# Reading a minibinder interface on an SseB domain

The surface this binder covers combines helices, strands and loops, with hydrophobic side chains lying among charged ones. It belongs to an SseB protein N-terminal domain-containing protein from Clostridium.

Target sequence: MVQKEIKAFLERCSMSDKKADYVFPNLAKMAKFYYVPTSSSDFSEVQRFIQLDDGKKYAVIFTDIKLAEEFCKNHSYKDNIHEVSAVEILKGILALRNIEGLSLNFKDKSQLVLNRKLIRLLFREYLLQEFYIKGGAWCLFKNRSYVTYEVAKGIKSIPIFAEKEEALRCRRIFKEKATVEFLTWRDIIDFTFKTKLEYLIYAPDAPHVTFLKHPYFSWLYESASLAMNN

Starting binder, 82 residues with three helices: DEKEEKKQKKYIKKVFKKEEELDKQIDKLIEKIKKASGDGKIGKKFNYRNVLDLAFSEDPEIRKLVMDFFEDLQNDDFDDDD

In silico complex, binder last:
């Protein structure tokens, strides 16, 4: 049901007022999309690409299995169509550094093309929603303080993670001698004010690494109060 | 492996520069929206949490600012030259 409603919405956007064309943020909440792998089932490693008129490569993703089937037929690909979530698409595009973005519903009237900047914006919006719901983040903690990473000359940030496993993986990769602890946004943000840190860094070990800067902190700070009252 | 860690740390610095540029573009959009909305009453509800929701604003001027922003991002070329 959600898939058909989103496709119909994209068709209305392509045929109506351009201001509706930017409803893509709601697409990140879709349960599933379809793609055509080259050899493996893992989206981040294998998907079909197309080159558009700008000379750049885009990943080809579909909201409807019939659109994916038509794409396979038109390109003489095997009909080996796989499902993928919105968040996996966003992570996968960011991991594929030679890809400009996403072509959603290629060659259909519902087509939407998103470049890498829009993909980063959508992923950041996804992370903000995830962290808001959680009321805090997993962190690396050493000697009664947070582990920090220098992200630019004289600029340090605190690594944060949505899941414990992500923090454990980062600790292993960077060989940190730290405990992995879940801390509320109140704790984390109070520390950033005390130490004048301007940035948080999500998953510094990952290709989809992302930064959250200070203006987002007041909104996340409010989420800690809501989570504790739950 | 130390080699993979060093490569990732170099990559982090490249991503930071790209995200810093995006943040500046978002800051400009936010300032335009604040001016278009007039007073601080919208400011109680507004924050940086989800600028994309503003594409659904009932104020047509705000919708136009957000749509122009998306078009600018879509046509903009991240400066990847080293």
């Amino acid at each position: 049901m959600v898939q058909k409603e989103i496709k119909a919405f994209l068709e209305r956007c392509s045929m109506s007022d351009k201001k509706a064309d930017y409803v893509f943020p709601n697409l990140a909440k879709m349960a599933k999309f379809y793609y055509v792998p080259t050899s493996s089932s893992d989206f981040s490693e294998v998907q079909r690409f197309i080159q558009l008129d700008d000379g750049k490569k885009y990943a080809v993703i579909f909201t409807d299995i019939k659109l994916a089937e038509e794409f396979c037929k038109n390109h003489s690909y095997k009909d080996n169509i796989h499902e993928v979530s919105a968040v996996e698409i966003l992570k996968g595009i960011l991991a594929l550094r030679n890809i400009e973005g996403l072509s959603l519903n290629f060659k259909d009237k519902s087509q939407l093309v998103l470049n890498r900047k829009l993909i980063r914006l959508l992923f950041r919006e996804y992370l903000l929603q995830e962290f808001y719901i959680k009321g805090g983040a997993w962190c690396l903690f050493k000697n009664r303080s947070y582990v920090t990473y220098e992200v630019a000359k004289g600029i340090k940030s605190i690594p944060i993670f949505a899941e414990k496993e992500e923090a454990l993986r980062c600790r292993r990769i960077f060989k940190e001698k730290a405990t992995v602890e879940f801390l509320t946004w109140r704790d984390i943000i109070d520390f950033t004010f005390k130490t004048k840190l301007e940035y948080l860094i999500y998953a510094p070990d990952a290709p989809h690494v992302t930064f959250l800067k200070h203006p987002y902190f007041s909104w996340l700070y409010e989420s800690a109060s809501l989570a504790m009252n739950n | 492996d130390e080699k993979e860690e060093k490569k990732q740390k170099k990559y982090i610095k490249k991503v930071f520069k790209k995200e810093e540029e995006l943040d500046k573009q978002i800051d400009k959009l936010i300032e335009k929206i604040k001016k278009a909305s007039g007073d601080g009453k919208i400011g109680k509800k507004f924050n940086y949490r989800n600028v994309l929701d503003l594409a659904f604003s009932e104020d047509p001027e705000i919708r136009k600012l957000v749509m122009d922003f998306f078009e600018d991002l879509q046509n903009d070329d991240f400066d990847d030259d080293d």

All structures and binding outcomes here come from computer prediction, and none from experiment. Each variant mutates the binder and is compared with the best design so far.

## 1. Tyr11Gln + Ile26Arg

What do these two mutations in the first helix do?

They are predicted to diminish binding. Tyr11 lies against the target's Arg97, Pro207 and Val209 and hydrogen-bonds to Pro207's backbone, whereas glutamine only grazes that patch. Position 26 makes little contact either way. The lost ring may matter, but its effect is not isolated.

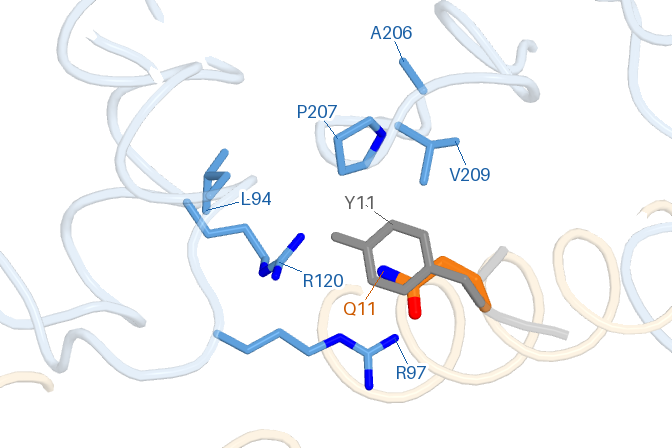
Tyr11Gln near the target's Arg97, Pro207 and Val209, with the old side chain gray, the new one orange and target residues blue. These views use one predicted model apiece and draw its polar contacts as dashes; the text follows the consensus of the predictions, so the two can differ.

## 2. Tyr48Pro + Leu52Phe

How does the binder respond to a loop proline and a ring in the second helix?

The modelled interface holds level, and neither mutation is kept. Proline retains the tyrosine's contacts with the target's Pro215 and Tyr216. Phe52 adds target Phe24, Pro25 and Leu122 to leucine's partners, Leu121 and Glu125. The proline might offset a gain, but the contacts cannot settle that.

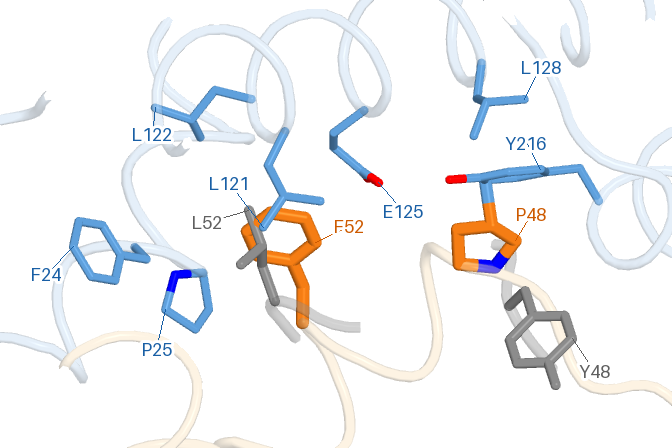
Leu52Phe and Tyr48Pro with the target's Phe24, Pro25, Leu121 and Tyr216.

## 3. Val15Ala + Phe69Val

What follows from shrinking side chains in the first and third helices?

The modelled interface deteriorates. Val15 touches the target's Arg120, Val209 and Phe211, but alanine reaches only Phe211. Position 69 loses its faint contact with target Leu121, and the binder shifts. Less hydrophobic filling is a plausible cause.

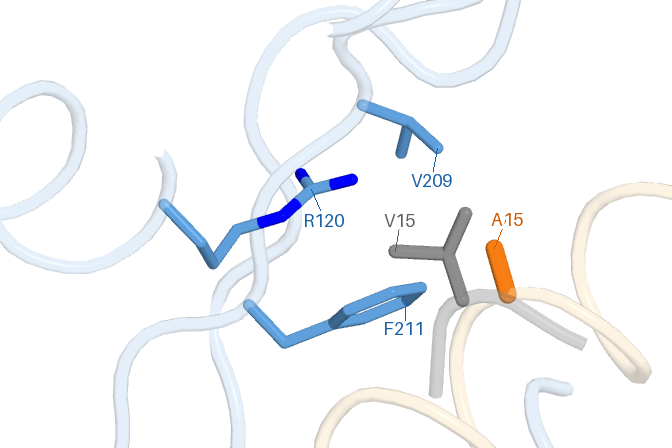
Val15Ala beside the target's Arg120, Val209 and Phe211.

## 4. Leu22Ile + Met67Val

How do two beta-branched replacements fare?

Predicted binding is essentially unchanged, so they are left behind. In the first helix, position 22 trades the target's Leu121 for Lys117. In the third, position 67 loses target Tyr22. New contacts from the binder's Ala55 and Phe56 to target Pro25 may compensate.

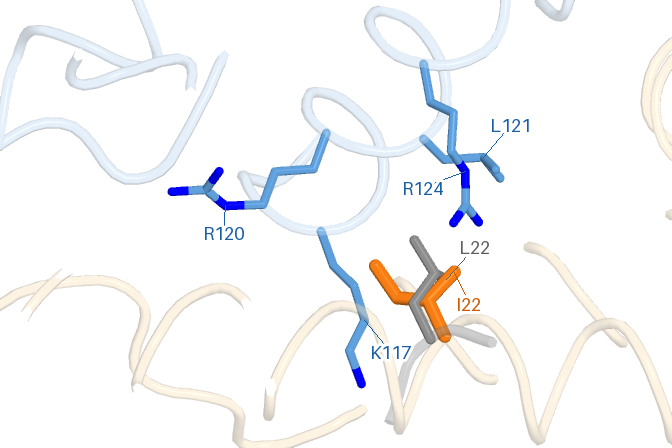
Leu22Ile among the target's Lys117, Arg120, Leu121 and Arg124.

## 5. Glu5Tyr + Asp76Gln

What happens when two acids become neutral?

The modelled interface stays about the same, and the starting design remains the reference. Tyr5, in the first helix, meets the target's Phe174 as glutamate does. In the tail, Gln76 replaces a salt bridge to target Lys117 with a hydrogen bond, which may be an adequate substitute.

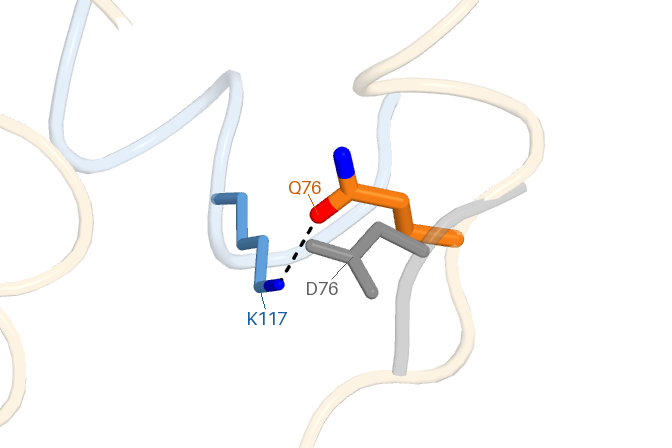
Asp76Gln next to the target's Lys117.

## 6. Tyr11Glu + Gln74Lys

What comes of adding an acid to the first helix and a base to the third?

The pair is predicted to boost binding and is carried forward. Glu11 gives up tyrosine's packing for a salt bridge with the target's Arg97. Lys74 loses glutamine's hydrogen bonds to the target backbone, keeps its own backbone bond to target Asn115 and pairs with target Asp21. Complementary charge could explain why glutamate fares better here than glutamine in variant 1, although the accompanying mutations differ.

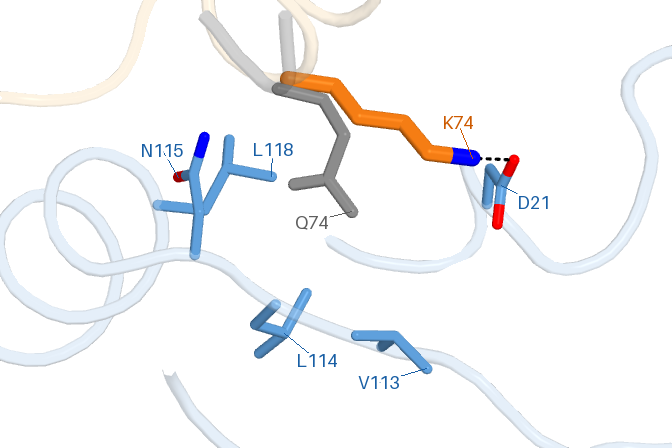
Gln74Lys near the target's Asp21, Asn115 and Leu118.

## 7. Met67Trp + Phe70Leu

What is the effect of relocating a ring along the third helix?

Little changes in predicted binding, and the pair is not adopted. Trp67 keeps methionine's contact with the target's Tyr22. Leu70 also settles on that tyrosine, leaving the Phe24, Pro25 and Leu121 patch that phenylalanine covers. This region seems to tolerate some repacking.

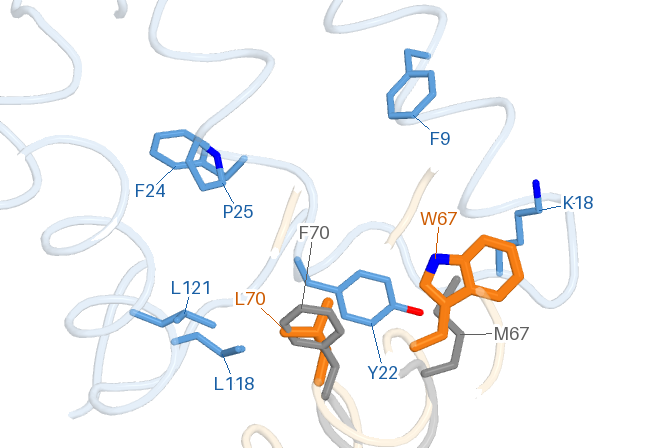
Phe70Leu and Met67Trp around the target's Tyr22, Phe24, Pro25 and Leu121.

## 8. Asp23Pro + Arg49Gln

How does the design take a proline in the first helix and a glutamine in a loop?

The modelled interface deteriorates sharply. Pro23 still touches the target's Lys213 but loses aspartate's salt bridge to Arg124. Proline also lacks the backbone NH that a helix relies on, so it may distort the fold. Position 49 only brushes target Trp219 either way.

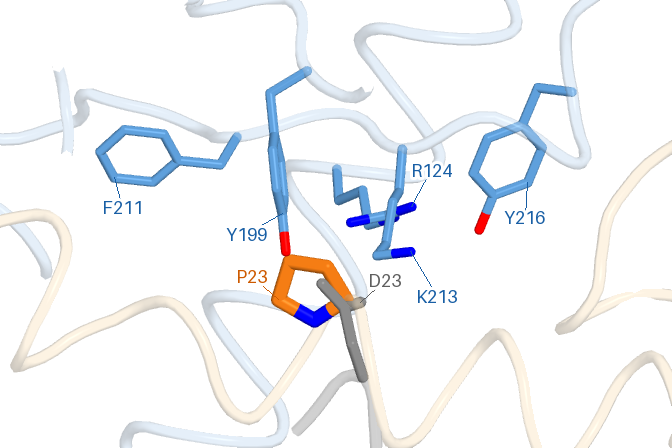
Asp23Pro near the target's Arg124 and Lys213.

## 9. Leu52Lys + Asp80Phe

What if the second helix gains a charge and the tail loses one?

This is predicted to diminish binding greatly. Lys52 keeps the target's Glu125 but loses leucine's hydrophobic partners, Phe24 and Leu121. Phe80 forfeits a salt bridge with target Arg116 and finds no lasting replacement. Either mismatch could be responsible.

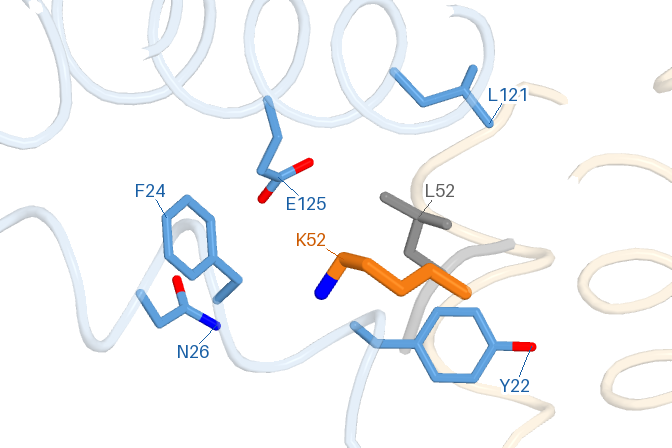
Leu52Lys beside the target's Phe24, Leu121 and Glu125.

## 10. Gln8Arg + Leu52Phe

What does Phe52 do alongside an arginine in the first helix?

The modelled interface improves, and this becomes the best design so far. Phe52 keeps the target's Phe24, Leu121 and Glu125 and adds Pro25, Ala28 and Leu122. Arg8 stays on target Phe174 but loses glutamine's contact with Asp205 and hydrogen bond to Pro204's backbone. Fuller hydrophobic packing is an appealing explanation, yet Phe52 brings no net gain in variant 2, so the credit stays with the pair.

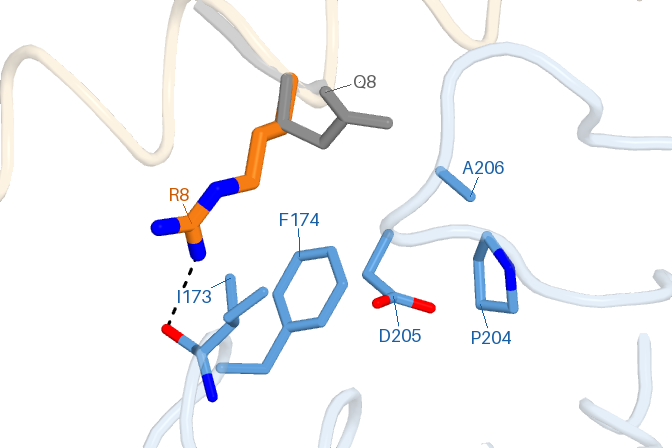
Gln8Arg near the target's Phe174, Pro204 and Asp205.

## 11. Phe70Trp + Phe78His

Can other rings stand in for phenylalanines in the third helix and tail?

The swap is predicted to diminish binding severely. Trp70 leaves the target's Phe24, Pro25 and Leu121 for Leu118. His78 keeps target Lys117 but loses Arg116 and Arg120, and the binder changes position. Tryptophan may be too bulky, or histidine too polar.

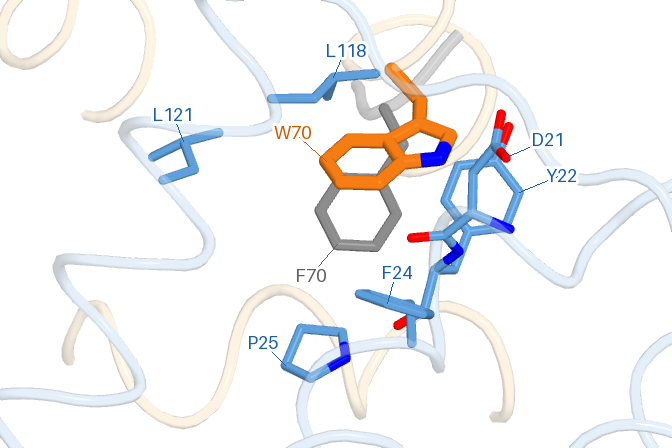
Phe70Trp among the target's Phe24, Pro25, Leu118 and Leu121.

## 12. Glu19Phe + Asp77Glu

What results from an aromatic in the first helix and a longer acid in the tail?

The modelled interface deteriorates. Phe19 lies against the target's Arg120 and Arg124 but cannot form glutamate's salt bridges with them. Glu77 loses aspartate's salt bridge to target Arg116 and hydrogen bonds to the backbone of Arg116 and Lys117. Keeping the charge does not appear to preserve that geometry.

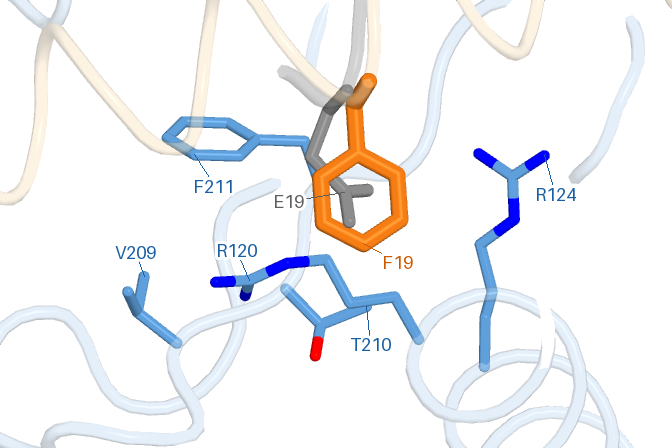
Glu19Phe beside the target's Arg120, Arg124 and Phe211.

## 13. Glu20Ser + Phe78Met

How do a serine in the first helix and a methionine in the tail perform?

Together they are predicted to diminish binding substantially. Position 20 loses only a glancing contact with the target's Tyr199. Met78 loses phenylalanine's hold on target Arg116, Lys117 and Arg120. With variant 11, this suggests that a flat hydrophobic ring suits those long basic side chains.

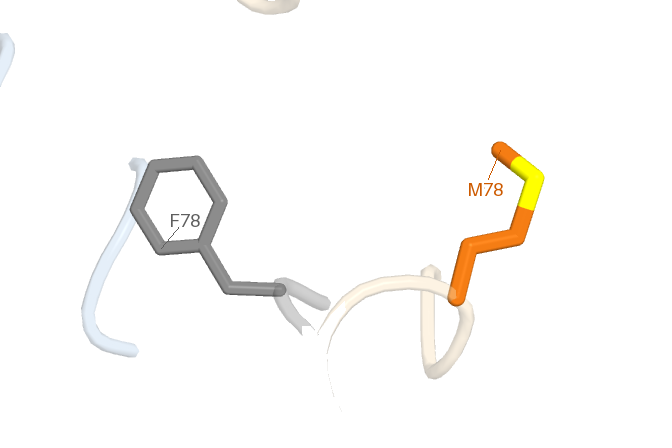
Phe78Met, with the old binder overlaid on the new pose and no target residue near enough to draw.

## 14. Glu20Tyr + Asp23Glu

What happens when two nearby side chains in the first helix grow?

The modelled interface deteriorates badly. Tyr20 skims the target's Tyr199 as before, and Glu23 keeps both the Arg124 salt bridge and the Lys213 contact. These contacts do not explain the drop, though binder Glu21 and Asp76 each lose a bond to target Lys117.

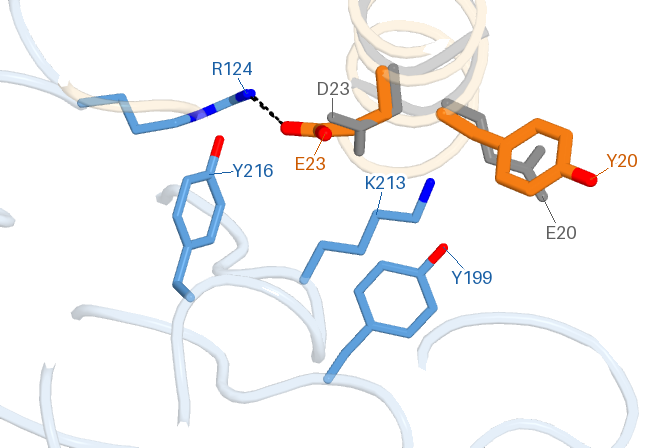
Glu20Tyr and Asp23Glu near the target's Arg124, Tyr199 and Lys213.

## 15. Lys45Glu + Asp81Glu

What do glutamates in a loop and in the tail change?

Predicted binding hardly moves, and they are not retained. Position 45 has no stable target contact before or after, and position 81 only grazes the target's Arg116. Both seem peripheral.

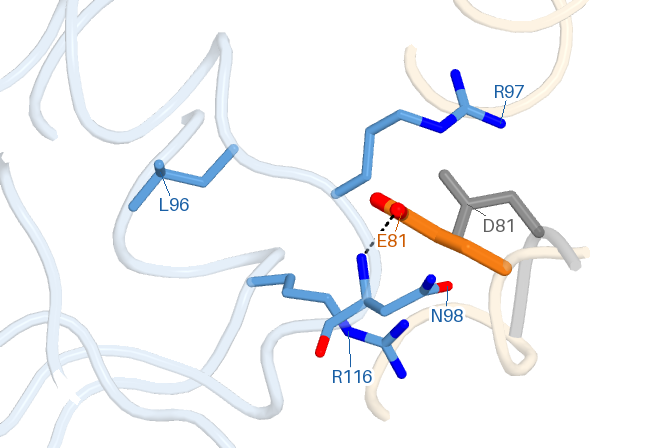
Asp81Glu near the target's Arg97 and Arg116.

## 16. Asn47Arg + Met67Phe

How does a loop arginine combine with a ring in the third helix?

The modelled interface is comparable, so the best design so far stands. Arg47 trades contact with the target's Trp219 for a salt bridge to Glu222. Phe67 keeps target Asp21 and Tyr22 but loses Pro25. Gains and losses may cancel.

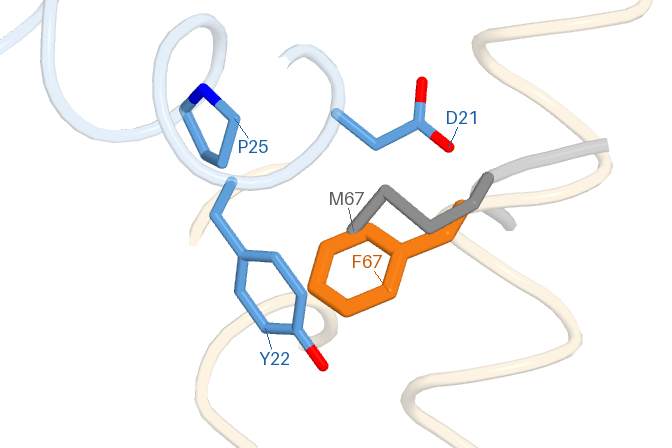
Met67Phe beside the target's Asp21, Tyr22 and Pro25.

## 17. Glu21Asp + Ala55Glu

What about shortening an acid in the first helix and adding one to the second?

The changes are predicted to diminish binding. The binder's Asp21 loses glutamate's salt bridge to target Lys117, perhaps for lack of reach. Glu55 moves from target Pro25 to Tyr22, while binder Phe52 loses target Ala28 and Leu122. A charge may sit poorly beside this hydrophobic patch.

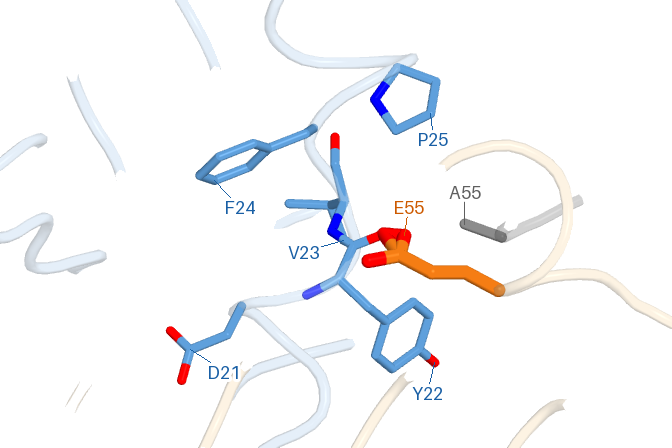
Ala55Glu near the target's Tyr22, Phe24 and Pro25.

## 18. Asp77Pro + Asp79Phe

What follows when two tail aspartates become nonpolar?

The modelled interface deteriorates steeply. Pro77 loses aspartate's bonds to the target's Arg116 and Lys117, while position 79 swaps a faint contact with Arg116 for one with Lys117. The binder shifts, and its Glu19 and Glu21 each lose a salt bridge. As in variant 12, Asp77 looks like an anchor.

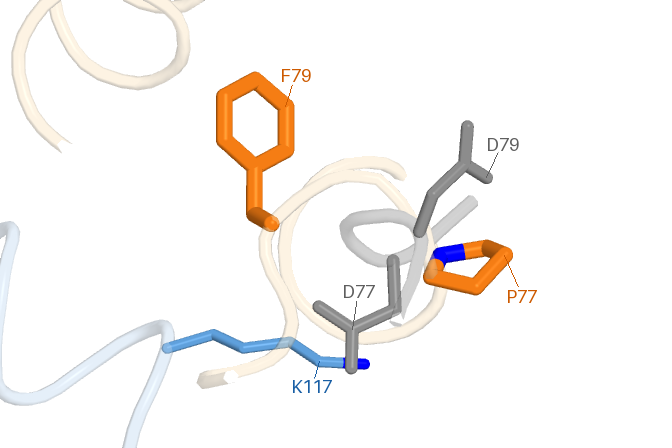
Asp77Pro and Asp79Phe near the target's Lys117, with the old binder overlaid on the new pose.

## The resulting design

Variant 10 is the overall best, carrying Gln8Arg + Tyr11Glu + Leu52Phe + Gln74Lys. It is predicted to bind far better than the start, with a confidently modelled interface, although the salt bridges seen in variant 6 are not evident in it.

Final sequence: DEKEEKKRKKEIKKVFKKEEELDKQIDKLIEKIKKASGDGKIGKKFNYRNVFDLAFSEDPEIRKLVMDFFEDLKNDDFDDDD

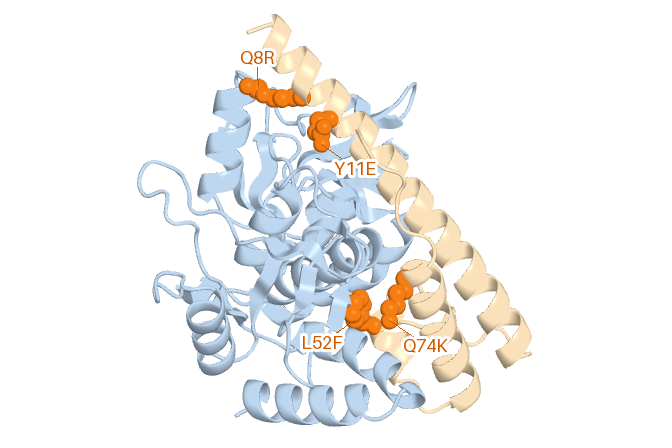
The final complex, with the target pale blue, the binder pale orange and mutated side chains as orange spheres.

## What this target wants

Because mutations come in pairs, preferences at single positions are inferences. The predictions favor hydrophobic side chains on two patches. Binder Ile12, Val15 and the never-mutated Phe16 cover the strands around target Phe211. Binder Phe52, Ala55 and Phe70 cover the helices around target Pro25 and Leu121, while position 67 tolerates varied hydrophobic residues.

On the basic surface, the predictions favor binder Glu19, Glu21 and Asp23 facing target Arg120, Lys117 and Arg124, with the tail's Asp77, Phe78 and Asp80 gathered around target Arg116 and Lys117. They disfavor changing the lengths of the acids at 21, 23 and 77, introducing proline at 23 or 77, placing charge at 52 or 55, shrinking Val15 and replacing Phe78.